# Nanobody variants against a transposase zinc-binding domain

A lysine projects from a strand of the target, offering a positive charge among aromatic and aliphatic side chains. The target is a transposase zinc-binding domain-containing protein from Bacillota, and the binder is a nanobody. All structures and changes in binding described here come from computer evaluation of modelled complexes, not from measurement.

Target sequence: MCKSCFVLRELFTAAISDAHQKYIPTISFIKEMIKQQRLELYAGDCPLEEVARHLSEEIHYTVRHYLRCKSCKQYFFIGACIRGTPIYKTIESINDVNVKNMWGNYGSLYETKRST

Starting nanobody: DVQLVESGGGLVQAGGSLRLSCAASGFTFSDSPMYWGRQAPGKGREWVSGINRSGSKSYYASSVKGRFTISRDNAKNTLYLQMNNLKPEDTALYYCATEDRSVKDIEDFQFYWGQGTQVTVSS

A model of the two together, with the target as the first chain:
Amino acid sequence: MCKSCFVLRELFTAAISDAHQKYIPTISFIKEMIKQQRLELYAGDCPLEEVARHLSEEIHYTVRHYLRCKSCKQYFFIGACIRGTPIYKTIESINDVNVKNMWGNYGSLYETKRST
Amino acid sequence: DVQLVESGGGLVQAGGSLRLSCAASGFTFSDSPMYWGRQAPGKGREWVSGINRSGSKSYYASSVKGRFTISRDNAKNTLYLQMNNLKPEDTALYYCATEDRSVKDIEDFQFYWGQGTQVTVSS
């Protein structure tokens, strides 16, 4: 499929079978894809660099991020919670209500709105 | 059905103190992080404080750190906010919140909110 983001779809598929152990490594891979301009953080609760801190502090039950392929515009969702299985999804569209319920406002969704 | 009922609000002079309570039911309180938020008239909603399930770790917005103390009593299913040295800018509707722990898919999570208790700080 898309050569730019296909590997992330494959990583998500593999992570489901070992979701708890794969979460932090998958976040690290996503950060590298963003550095390489293959992927962008579209909407997230926090910067990706801060997910481990938020999870260890246990103040916010969930930590969620929507990613978008910069080439084909494919969306991905990755989420973790204090007491539950992390979720990895390749998704067709983003539910606006779910984004509005996020406790943080990080990502290009919010930067684009400020730019005219 | 989740219920969050706040109490303890009122009118207080600047420099005064109030203690808010949030009675919780309809979920496993001891497994849930809990939060206080506030909304002043004409302003957006602001997170004030949060506390993990055991009460061992807490968060405070910079505007209230050192003046407000969040606590919980898991035996009574009650969340508290002790507010000291109150300022006029603390005037707001204060509400407690928790995440909906019943959702199977955390992408679809939502917060449950109480109806709130009014805190008014006069100068």

Residues are numbered sequentially along each chain, not by an antibody scheme. In the starting design, CDR1 and CDR2 lie mainly against the target loop running from Glu58 to Tyr61. CDR3 reaches from that loop across the neighboring strands, where it meets the lysine, Lys89. Each candidate adds one mutation to the best design so far and is compared with it.

## 1. Lys57→Ile

Lys57→Ile in CDR2 is predicted to strengthen binding greatly. The lysine rests against target Glu57 and Ile59, and the isoleucine keeps the same partners. The gain may come from the quality of that packing: a branched hydrocarbon suits target Ile59 and brings no charge that needs water around it. The mutation is carried forward.

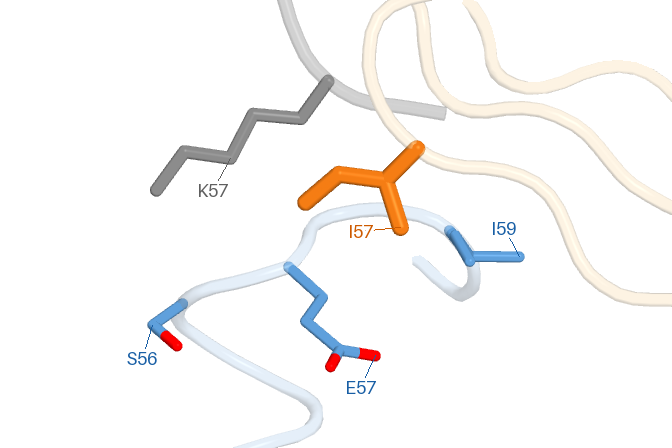
Lys57→Ile, with the old side chain in gray, the new one in orange, and target Ser56, Glu57 and Ile59 in blue. The close-ups each come from a single predicted structure, whose polar contacts are dashed; only those that persist from model to model count as bonds in the text.

## 2. Glu107→Leu

The candidate with Glu107→Leu in CDR3 ranks far lower. Glutamate lies against target Tyr66 and Phe77, hydrogen-bonds to Tyr66 and forms a salt bridge with target Lys89. Leucine touches all these residues, and its backbone still bonds to target Asn98, but its side chain makes no polar interactions. Packing alone apparently cannot replace the carboxylate, and Glu107 stays.

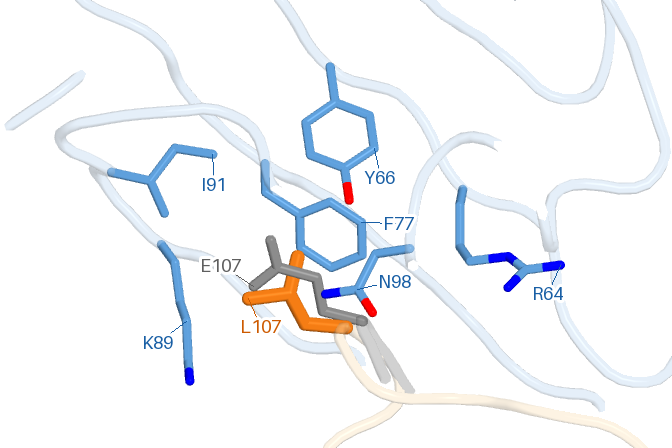
Glu107→Leu among target Arg64, Tyr66, Phe77, Lys89, Ile91 and Asn98.

## 3. Glu99→Leu

The calculation strongly disfavors Glu99→Leu in CDR3. In the best design so far, the glutamate sits against target His60 and Tyr61 and hydrogen-bonds to the Tyr61 backbone. Leucine retains only the packing against Tyr61, probably leaving a backbone group without a partner. A new hydrogen bond from binder Gln110 to target Asn101 does not compensate, and the mutation is dropped.

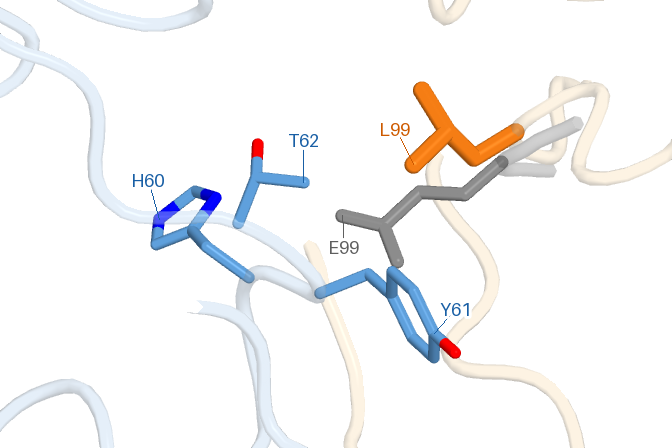
Glu99→Leu beside target His60, Tyr61 and Thr62.

## 4. Asp105→Tyr

Asp105→Tyr in CDR3 is predicted to be very harmful. The aspartate forms a salt bridge with target Lys89, which a bulky, neutral tyrosine cannot reproduce. The variant cannot be placed reliably on the target, so its contacts are unknown and the lost charge pair is only a plausible explanation. Asp105 is kept.

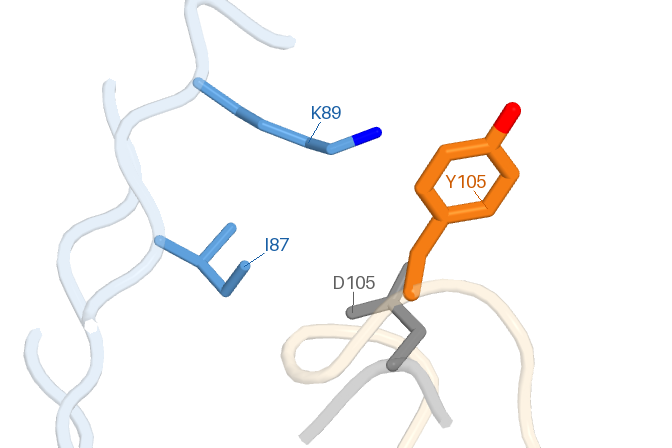
Asp105→Tyr with target Ile87 and Lys89.

## 5. Glu107→Met

With Glu107→Met, the design ranks lower. Methionine lies along target Tyr66, Phe77 and Lys89, reaches target Ile91 and preserves the backbone hydrogen bond to target Asn98. Like leucine, it gives up the salt bridge and the bond to Tyr66. Its flexibility may explain the smaller penalty, but the glutamate remains in place.

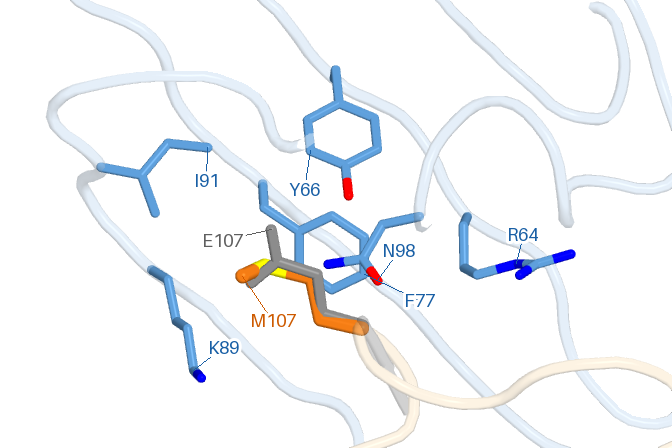
Glu107→Met surrounded by target Tyr66, Phe77, Lys89, Ile91 and Asn98.

## 6. Ile106→Asp

Ile106→Asp in CDR3 is predicted to weaken binding severely. The isoleucine nestles into a largely nonpolar strand surface formed by target Thr62, Phe77, Gly79, Ala80, Cys81 and Ile87. No dependable arrangement of the complex emerges for the aspartate variant. A likely reason is that a carboxylate would have to shed water here with little in return, while the hydrophobic packing is lost. Ile106 stays.

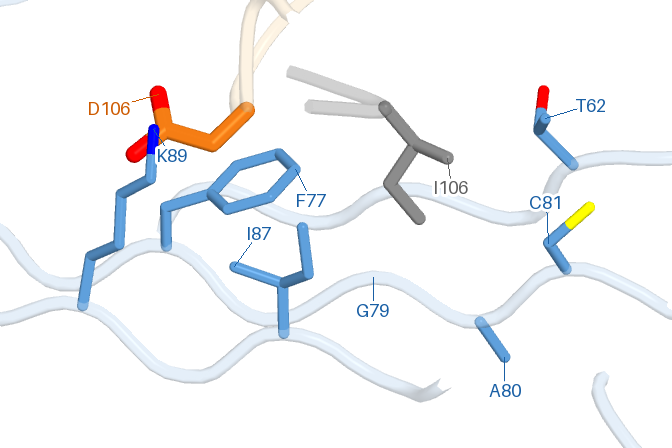
Ile106→Asp, laid onto the earlier design's pose, with target Thr62, Phe77, Gly79, Ala80, Cys81, Ile87 and Lys89.

## 7. Glu107→Arg

Glu107→Arg is disfavored by the calculation. Arginine keeps the packing against target Tyr66 and Phe77 and the backbone bond to target Asn98, but it loses the Tyr66 hydrogen bond and sets a positive charge against target Lys89. Binder Asp105 also loses its salt bridge to that lysine.

Elsewhere, binder Ile106 trades contact with target Cys81 for packing and a backbone hydrogen bond with target Arg64, and binder Arg53 comes against target Arg83. These adjustments may explain why reversing the charge costs less than leucine does. The mutation is not kept.

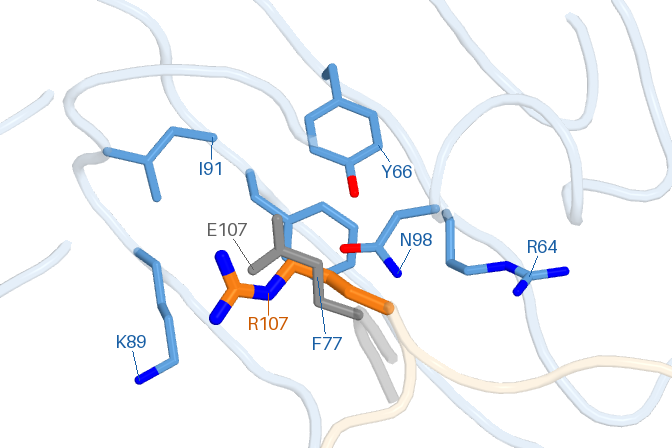
Glu107→Arg near target Arg64, Tyr66, Phe77, Lys89 and Asn98.

## 8. Phe109→Met

Phe109→Met in CDR3 is favored by the calculation. In the best design so far, the phenylalanine contacts target Thr62. Methionine keeps that contact, also lies against target Arg64, and hydrogen-bonds to it through the binder backbone. A slimmer, more flexible side chain may let the loop settle more closely there. Binder Ile106 loses contact with target Phe77, apparently an affordable trade. Met109 joins Ile57 in the best design so far.

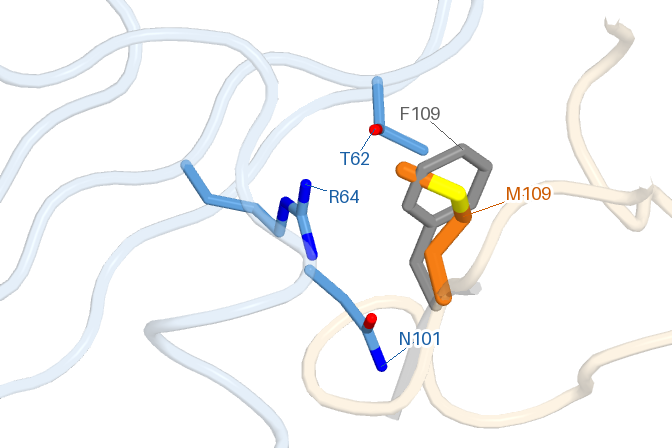
Phe109→Met beside target Thr62, Arg64 and Asn101.

## 9. Glu107→Phe

Glu107→Phe ranks far lower than the updated design. The ring contacts target Tyr66, Phe77, Lys89 and Ile91, and the backbone bond to target Asn98 survives, but the glutamate's salt bridge and side-chain hydrogen bond are gone. Methionine reaches the same residues at a smaller cost, which suggests that a rigid ring is also harder to accommodate. Glu107 is retained.

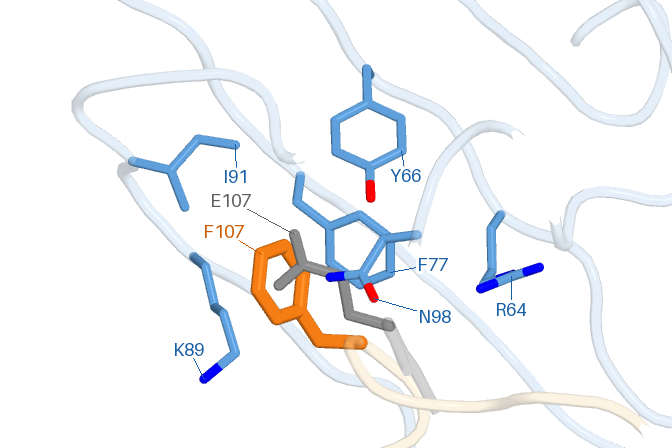
Glu107→Phe with target Tyr66, Phe77, Lys89, Ile91 and Asn98.

## 10. Glu99→His

Glu99→His is predicted to weaken binding. The glutamate now hydrogen-bonds to the backbone of target Tyr61 and Thr62 and to the Thr62 side chain. Histidine loses these bonds and only leans on Tyr61, so polarity without the carboxylate's geometry seems insufficient. New contacts of binder Pro33 with target Ile82 and binder Met109 with target Tyr61 may soften the loss. The candidate is set aside.

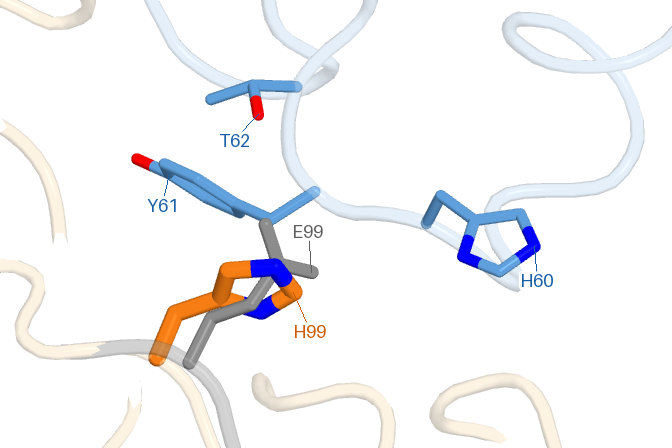
Glu99→His next to target His60, Tyr61 and Thr62.

## 11. Tyr35→Thr

The calculation heavily disfavors Tyr35→Thr in CDR1. Tyrosine extends to the target loop, resting on Ile59 and His60 and hydrogen-bonding to the Ile59 backbone. Threonine only grazes His60. It also carries a hydroxyl, but it appears too short to deliver that group to the backbone or to replace the ring's packing. Tyr35 stays.

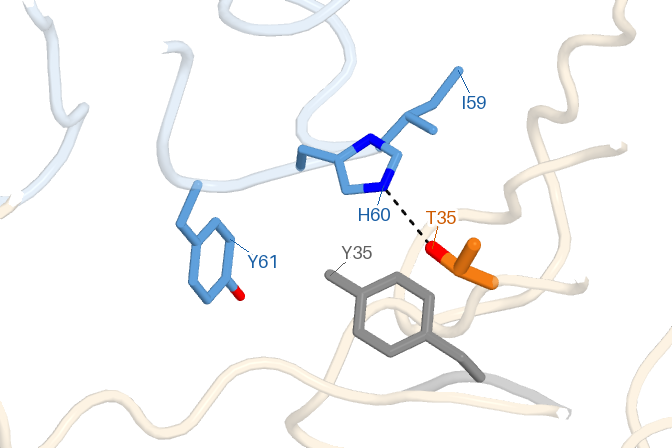
Tyr35→Thr with target Ile59, His60 and Tyr61.

## 12. Ser58→Phe

Ser58→Phe in CDR2 is predicted to be harmless, ranking about level with the best design so far. Serine makes only glancing contact with target Ile59, and the much larger phenylalanine does no more. Added hydrophobic surface presumably earns nothing unless it meets the target. The serine is kept.

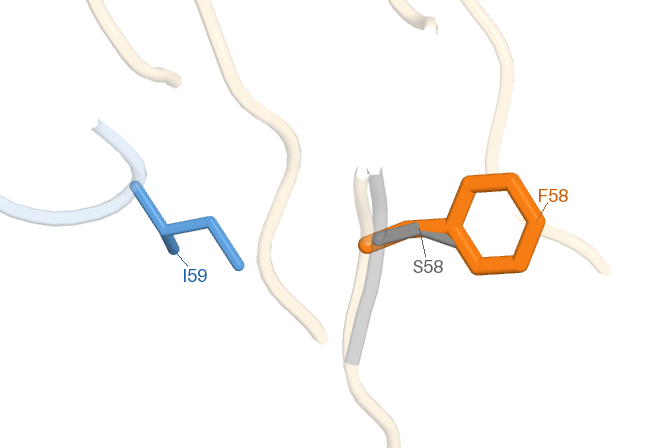
Ser58→Phe near target Ile59.

## 13. Arg53→Asp

A large weakening of binding is predicted for Arg53→Asp in CDR2. The arginine forms a salt bridge with target Glu58 while lying close to the like charge of target Arg83. Aspartate might seem a natural partner for Arg83, yet it holds no consistent contact with the target. The pairing with Glu58 probably outweighs the repulsion, and an acid here may itself be repelled by that glutamate. Arg53 remains.

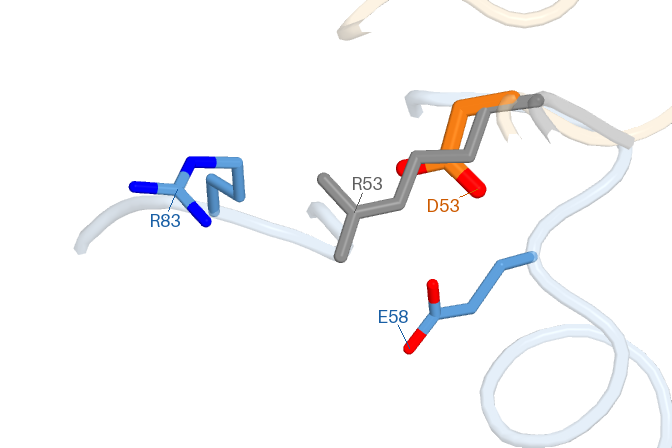
Arg53→Asp with target Glu58 and Arg83.

## 14. Glu99→Arg

The Glu99→Arg candidate ranks much lower. It replaces the acceptor that bonds to target Tyr61 and Thr62 with a longer, positively charged donor. The modelled complex is too uncertain to show new contacts, but arginine's size and chemistry both seem poorly matched to the glutamate's role. The mutation is dropped.

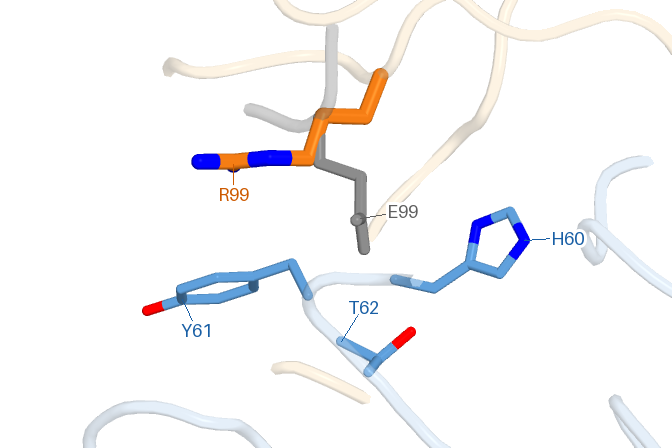
Glu99→Arg alongside target His60, Tyr61 and Thr62.

## 15. Glu99→Ile

Glu99→Ile is predicted to be highly harmful. Isoleucine still touches target Tyr61, and binder Met109 gains contact with the same residue, but the hydrogen bonds to target Tyr61 and Thr62 disappear. As with leucine, the result suggests that this position depends on polar bonding that a hydrocarbon cannot supply. Glu99 is kept.

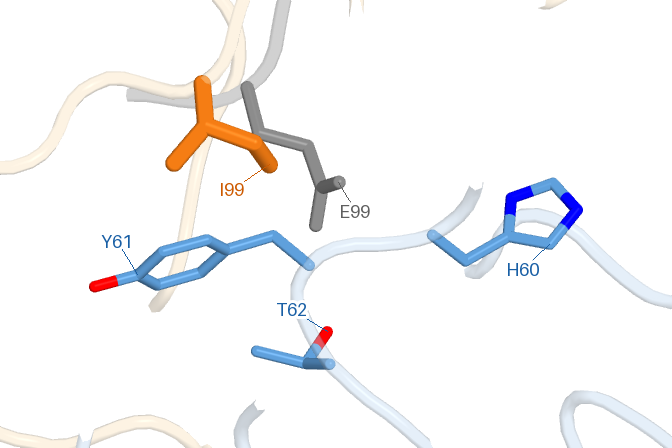
Glu99→Ile with target His60, Tyr61 and Thr62.

## 16. Pro33→Gly

Pro33→Gly in CDR1 leaves the ranking essentially unchanged. Proline rests against target Ile59, whereas glycine scarcely reaches it. That contact appears to contribute little, perhaps because binder Tyr35, Ile57 and Tyr59 already cover the same residue. With no predicted gain, the proline stays.

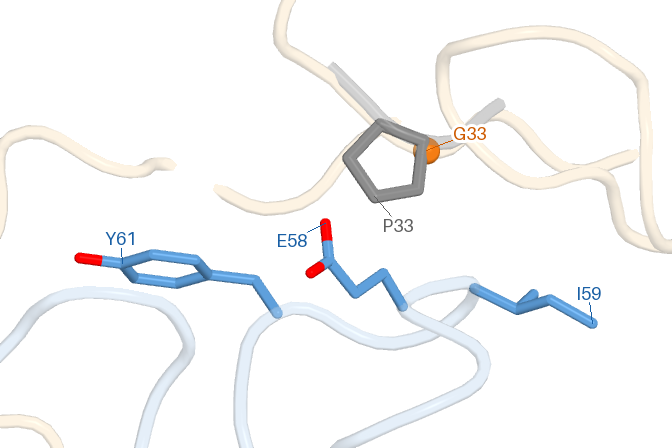
Pro33→Gly near target Glu58, Ile59 and Tyr61.

## The resulting design

The best design overall combines Lys57→Ile and Phe109→Met. It ranks far higher than the starting nanobody, and its interface is predicted with confidence.

Final nanobody: DVQLVESGGGLVQAGGSLRLSCAASGFTFSDSPMYWGRQAPGKGREWVSGINRSGSISYYASSVKGRFTISRDNAKNTLYLQMNNLKPEDTALYYCATEDRSVKDIEDMQFYWGQGTQVTVSS

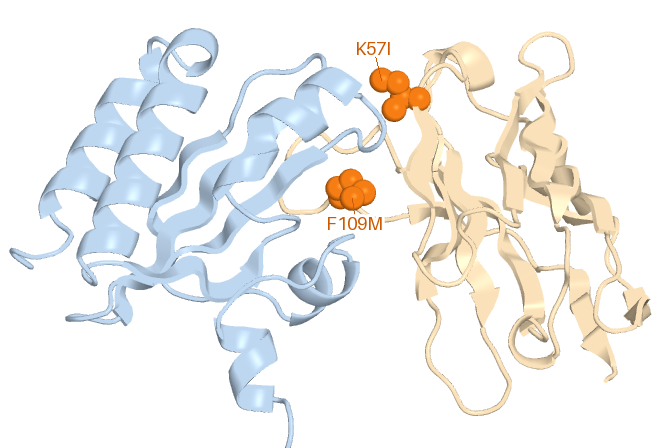
The whole final complex, with the target in pale blue, the binder in pale orange, and the changed side chains Ile57 and Met109 as orange spheres.

## What this target wants from a binder

The predictions favor a CDR3 with a hydrophobic anchor among well-placed acids. Binder Ile106 covers the nonpolar strand surface, while binder Asp105 and Glu107 pair with target Lys89, and Glu107 also bonds to target Tyr66. Binder Glu99 supplies a carboxylate for target Tyr61 and Thr62. At binder position 109, flexible methionine is preferred to phenylalanine beside target Thr62 and Arg64.

Along the target loop, the calculation favors a long, hydrogen-bonding aromatic at binder position 35, a positive side chain at binder position 53 for target Glu58, and isoleucine over lysine at binder position 57, against target Ile59. Binder positions 33 and 58 tolerate the mutations tried but gain nothing from them.

The predictions argue against putting an acid in place of the hydrophobic anchor, shortening binder Tyr35 or reversing the charge of binder Arg53. Most consistently, they disfavor exchanging the acids at binder positions 99, 105 and 107 for other side chains, even when the replacement touches more of the target.